Reading a nanobody interface on a Streptococcus phage protein

The starting design is a 122-residue nanobody that sits against a mostly helical face of a phage protein from Streptococcus. Every structure and every effect on binding described here is computed, and none is measured.

Target sequence: MNKERAINLLDQLSSIIAGKEEEIGKEKTGKLQSALLVAKEDVASKEGVALESSLSRFVQIISKASLPGANLRFTDQERPVWEEFKALTEKAREDGQRGLHLTI

Starting nanobody: QVQLVESGGGMVQPGGSLRLSCAASGFTISDYMMSWVRRAPGKGPEWVSTILSINSGSYYADSVKGRFTISRDNAKNTLYLQMNSLKPEDTALYYCARYGFNLPRLRAYDHWGQGTQVTVSS

Residues are numbered sequentially along each chain, with no antibody numbering scheme. Of the nanobody's binding loops, CDR1 lays M33 against target P80 and E84, while CDR2 follows the target helix from R79 to K91. CDR3 reaches target R5, N8, Q12, I16 and Q77.

All edits are in the nanobody. Each mutant is built from and compared with the current lead, the best design so far, which at first is the starting design.

In CDR2, Y59 rests against target R79 and hydrogen-bonds to E83. In CDR3, Y99 hydrogen-bonds to the backbone of target Q77. What do Y59F and Y99H do together?

Prediction: The effect is positive, and this mutant becomes the current lead. F59 loses the hydrogen bond but lies against target R79, P80 and E83, while H99 makes no lasting contact. Ring packing may matter more than the hydroxyl at 59, though neither edit can be credited alone.

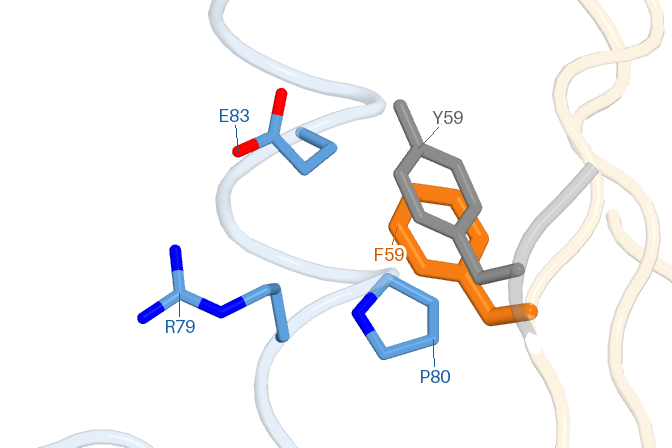
Y59F beside target R79, P80 and E83, with the old side chain gray, the new one orange and target residues blue. Here and below, any dashes link polar atoms that lie close in one sampled model; the discussion ignores those that don't recur across predictions.

Within CDR3, F101 leans on target R5 and bonds through its backbone to N8, which L103 only grazes. What follows from F101Y with L103G?

Prediction: Modelled affinity is about the same, so the current lead stays. Y101 rests against target R5 and N8, and G103 remains marginal, suggesting an even trade of contacts.

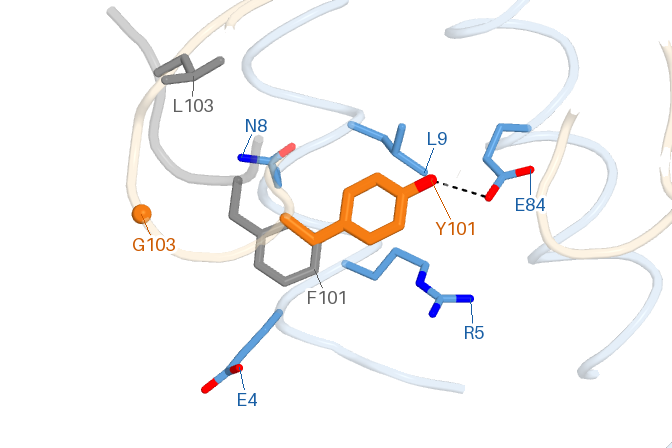
F101Y and L103G near target R5, N8 and L9.

T50 in CDR2 sits against target P80, and R105 in CDR3 brushes target S15. How does a mutant with T50S and R105K fare?

Prediction: Binding is predicted to be weaker, and both edits are dropped. The new residues keep the same partners, so the contacts offer no clear explanation. Losing threonine's methyl group may loosen the fit against the proline.

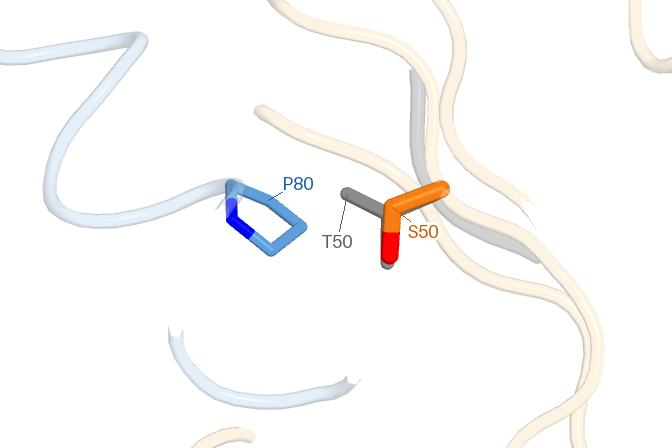
T50S next to target P80.

M33 covers target P80 and E84, F101 meets target R5 and N8, and A108 in CDR3 skims target Q12. What happens with M33D, F101L and A108N?

Prediction: Computed affinity decreases sharply, and the mutant has no reliable placement on the target. Aspartate at 33 would put a negative charge near target E84, a plausible cause, although the other edits may contribute.

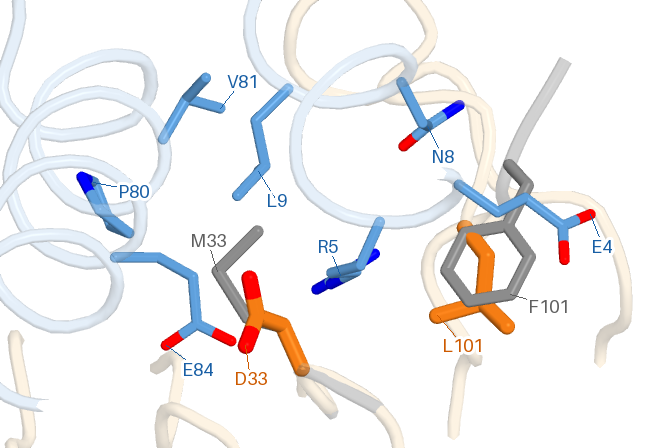
M33D and F101L laid onto the earlier design's pose, near target R5, N8, P80 and E84.

I54 in CDR2 nestles among target E84, A87, L88 and K91. In CDR3, G100 lightly touches target N8 and Q12, as Y109 does target Q77. What is the effect of I54D, G100S and Y109F?

Prediction: The effect is strongly negative, and how the mutant would dock is uncertain. Aspartate is probably a poor substitute in a patch of hydrocarbon side chains bordered by a glutamate, but that edit is not tested alone.

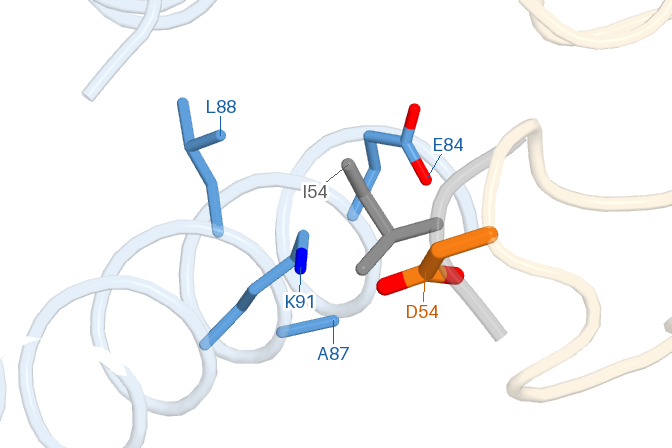
I54D laid onto the earlier design's pose, among target E84, A87, L88 and K91.

M33 and I54 flank target E84, one toward P80 and the other toward L88. How does the interface respond to M33W and I54W?

Prediction: The pair is expected to reduce affinity greatly, and no convincing complex forms in the model. Tryptophan is hydrophobic too, so the likelier problem is its rigid bulk at one or both sites.

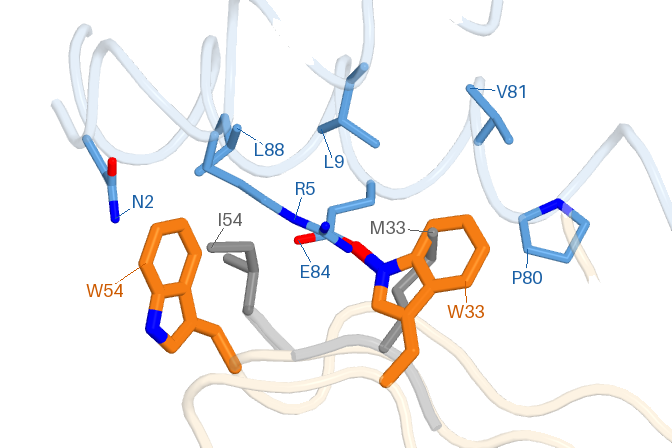
M33W and I54W with target R5, P80, V81, E84 and L88.

The current lead still has F101 against target R5 and N8, and R105 just reaching target S15. What about F101Y paired with R105G?

Prediction: Modelled affinity increases, and both edits are kept. Y101 only brushes target N8 and Q12, and G105 grazes target Q77. The new contacts come from neighbours: nanobody N102 hydrogen-bonds to target D11, and P104 settles against target S15. Since F101Y brings no net gain alongside L103G, glycine at 105 may be helping the loop rearrange.

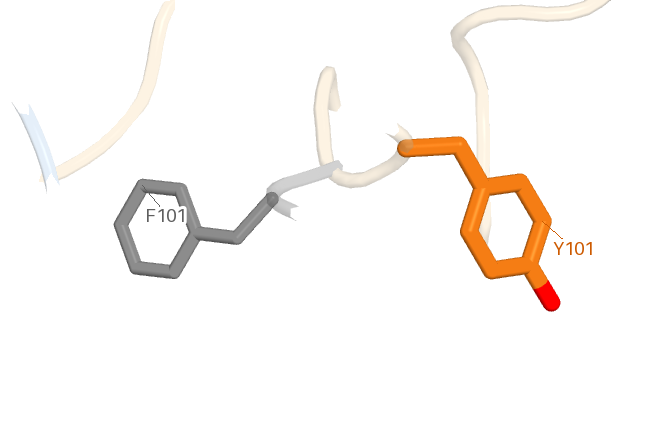
F101Y, with the old binder laid onto the new pose.

M33 now touches target V81 as well as P80 and E84, while S53 in CDR2 hydrogen-bonds to target R5 and E84. Where do M33Q and S53T take the design?

Prediction: Computed binding is much weaker, with no dependable pose. Glutamine brings a polar amide to a largely nonpolar patch, and threonine's extra methyl could crowd the bonds that serine makes. Either might be responsible.

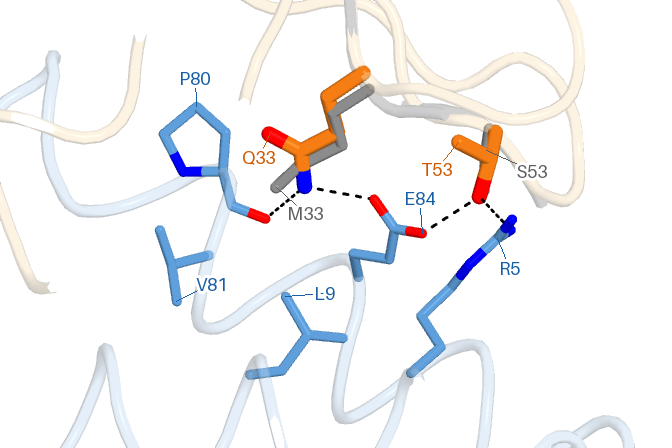
M33Q and S53T near target R5, P80, V81 and E84.

In CDR2, L52 lies across target P80, E83 and E84, and F59 across target R79, P80 and E83. What comes of L52V with F59M?

Prediction: A large negative effect results, and the mutant's position is unresolved. Both sites stay hydrophobic, which suggests that shape counts: valine has less reach than leucine, and methionine lacks a flat ring.

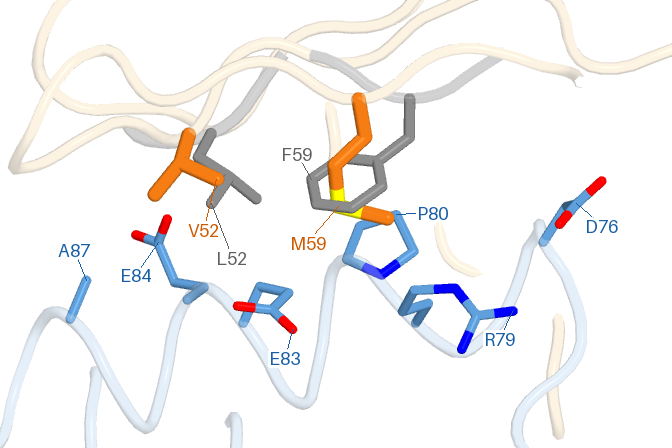
L52V and F59M beside target R79, P80, E83 and E84.

T50 contacts target P80, and S53 links target R5 and E84. How do T50Q and S53H change things?

Prediction: Expected affinity decreases steeply, and the nanobody cannot be placed with confidence. Both replacements are larger, and these sites probably have little spare room.

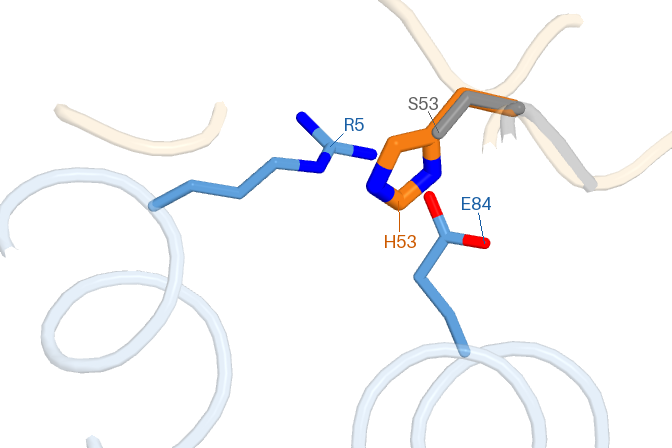
S53H laid onto the earlier design's pose, beside target R5 and E84.

H99 has no stable partner on the target, and L103 only skims target Q12. What if H99Y is combined with L103G?

Prediction: Modelled binding is stronger, making this the current lead. Y99 hydrogen-bonds to target Q12 and rests on V81, and the G103 backbone also bonds to target Q12. Y101 gains target N8 and L9, and I54 gains target R5, while the contacts with target D11 and S15 disappear. Tyrosine at 99 now has different partners than at the start, so its value probably depends on the rest of the loop.

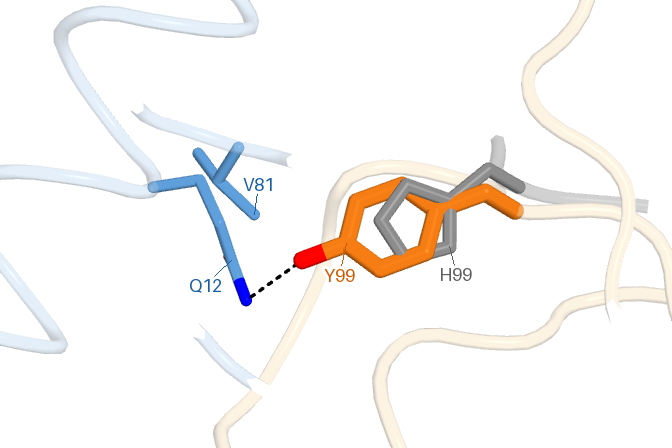
H99Y with target Q12 and V81.

I54 touches target R5, A87, L88 and K91, and its backbone bonds to E84. F59 covers target R79, P80 and E83, and P104 grazes target Q12 and S15. What do I54P, F59W and P104Q bring?

Prediction: These edits are expected to reduce affinity severely, leaving no trustworthy pose. Proline has no backbone amide hydrogen to donate to target E84, and tryptophan may be too large at 59, but their effects cannot be separated.

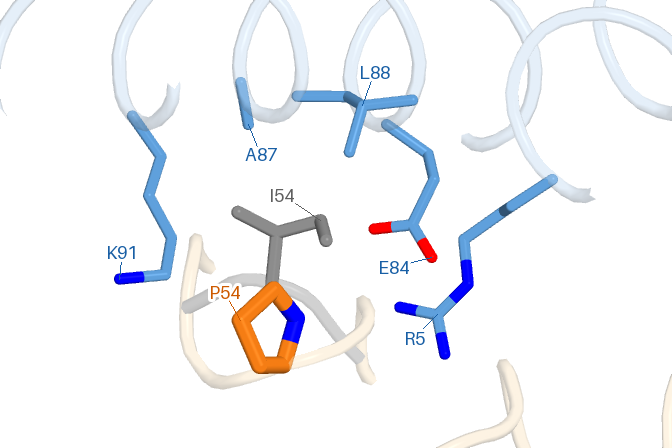
I54P laid onto the earlier design's pose, near target R5, E84, A87, L88 and K91.

D31 in CDR1 bonds through its backbone to target R5, while Y99 engages target Q12 and V81. What is the result of D31P and Y99P?

Prediction: The effect is negative, and the current lead stands. P31 keeps the backbone bond, but P99 hardly reaches target Q12. Although Y109 gains a hydrogen bond to target Q77, S53 loses its bond to target R5, I54 leaves that arginine, and Y101 leaves target L9. Losing the ring at 99 and stiffening the loops may both contribute.

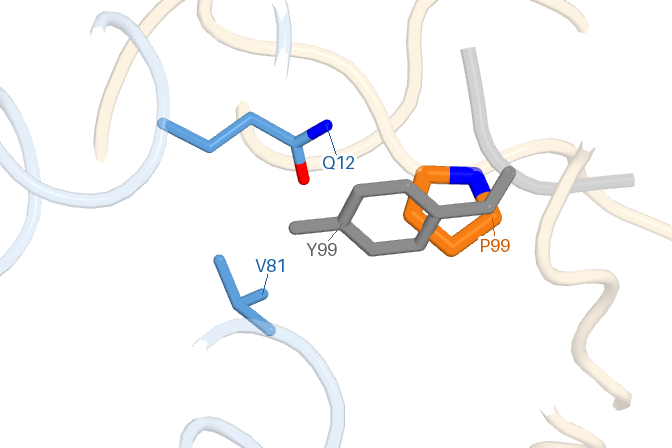
Y99P beside target Q12 and V81.

I29 in CDR1 makes no persistent contact, N55 in CDR2 brushes target A87, and N102 brushes target Q12. How do I29F, N55T and N102T play out?

Prediction: Together they are expected to enhance affinity, and all are carried forward. The edited residues remain peripheral, while Y101 gains target Q12 and I54 loses target R5. These contacts do not clearly explain the gain, which may reflect a shift in loop shape.

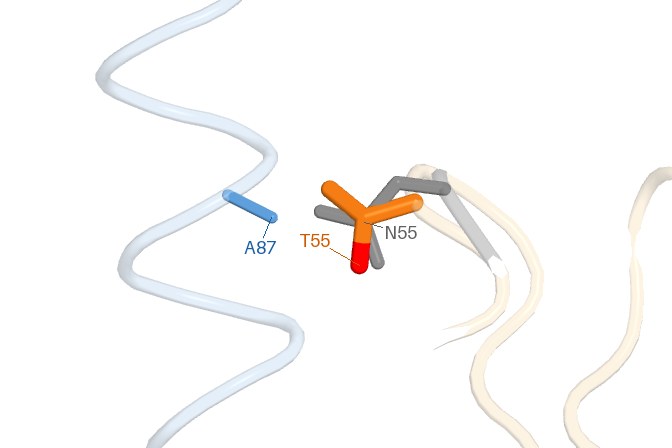
N55T next to target A87.

L52 spans target P80, E83 and E84, S53 bonds to target R5 and E84, and the G103 backbone bonds to target Q12. What happens under L52N, S53K and G103S?

Prediction: Binding is predicted to be far weaker, with no settled arrangement of the complex. Asparagine gives up nonpolar surface, and lysine, though opposite in charge to target E84, may be too long and too near target R5. Serine could also restrict the turn at 103.

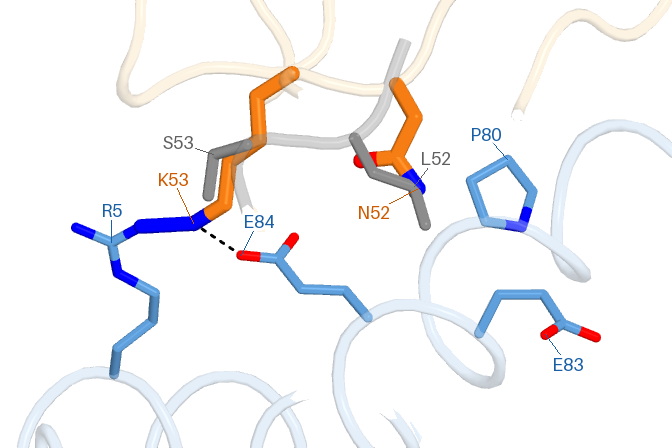
L52N and S53K with target R5, P80, E83 and E84.

With L52 against target P80, E83 and E84, and Y101 against target N8, L9 and Q12, what do L52I and Y101P do?

Prediction: Computed affinity decreases greatly. I52 keeps leucine's partners, but P101 has no lasting contact. Y99 and G103 both lose their bonds to target Q12, which pairs with the G100 backbone instead. This pattern points toward disruption of CDR3 by proline, without ruling out a cost from isoleucine.

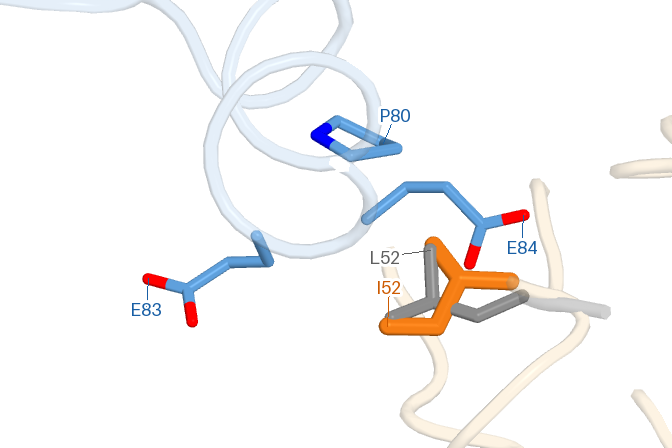
L52I against target P80, E83 and E84.

S56 in CDR2 has no regular target partner, and F59 lies on target R79, P80 and E83. How does the mutant with S56G and F59Y compare?

Prediction: Modelled binding is essentially unchanged, and neither edit is kept. G56 stays out of contact, and Y59 covers the same residues as phenylalanine, so its hydroxyl appears to add little.

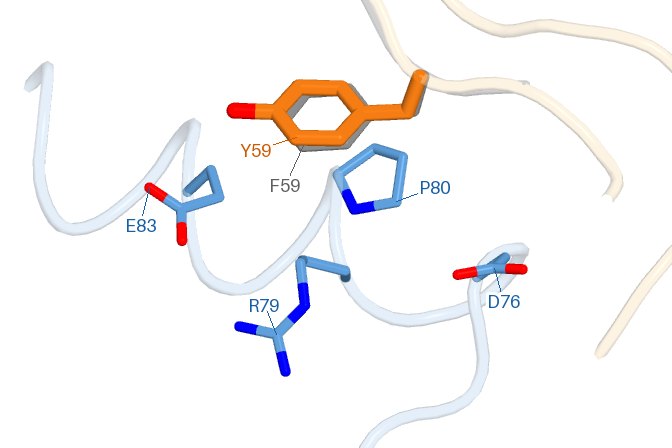
F59Y near target D76, R79, P80 and E83.

F59 has those same partners, and Y99 rests on target V81 and Q12, hydrogen-bonding to the latter. What follows from F59Y together with Y99F?

Prediction: The effect is roughly neutral, so the current lead is retained. Both rings keep their packing partners, though F99 cannot form the hydrogen bond. The ring probably supplies most of what position 99 contributes here.

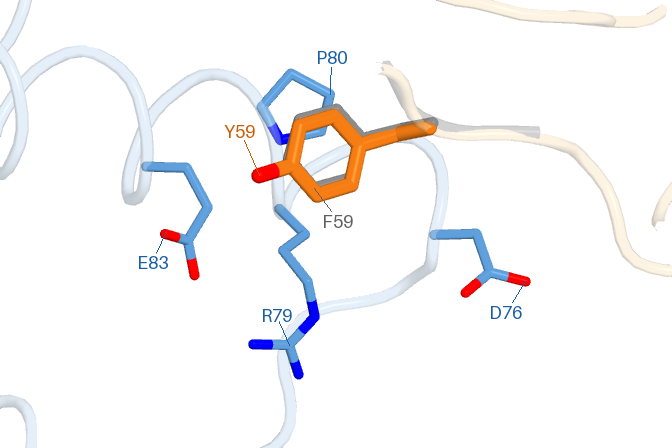
F59Y with target D76, R79, P80 and E83 around it.

The best design overall is the mutant that introduces I29F, N55T and N102T. It also carries Y59F, F101Y, L103G and R105G, with the starting tyrosine restored at 99. Its predicted binding is much stronger than that of the starting design, and its interface is modelled with confidence.

Final nanobody: QVQLVESGGGMVQPGGSLRLSCAASGFTFSDYMMSWVRRAPGKGPEWVSTILSITSGSFYADSVKGRFTISRDNAKNTLYLQMNSLKPEDTALYYCARYGYTGPGLRAYDHWGQGTQVTVSS

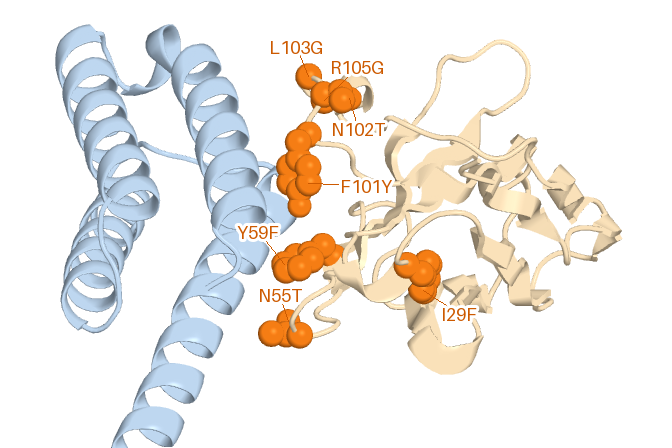
The whole final complex, with the target pale blue, the nanobody pale orange and side chains that differ from the start as orange spheres.

Against this target, the predictions favor a close, mostly nonpolar fit along the helix from R79 to K91. The nanobody supplies it with methionine at 33, threonine at 50, leucine at 52, isoleucine at 54 and either phenylalanine or tyrosine at 59. A small serine at 53 hydrogen-bonds to target R5 and E84. Around this core, the final model has D31 in a salt bridge with target R5, framework K65 in another with target D76, and framework W47 against target D76 and Q77, though no mutant isolates their value.

On the target helix bearing N8, L9 and Q12, the predictions favor a CDR3 with tyrosine or phenylalanine at 99, tyrosine at 101, and glycines at 103 and 105, which probably let the loop fold around target Q12.

Because the edits come in groups, the cautions are inferences. The predictions argue against acidic or amide side chains in the nonpolar core, tryptophan in its snug sites, anything larger than serine at 53, and proline at 54, 99 or 101.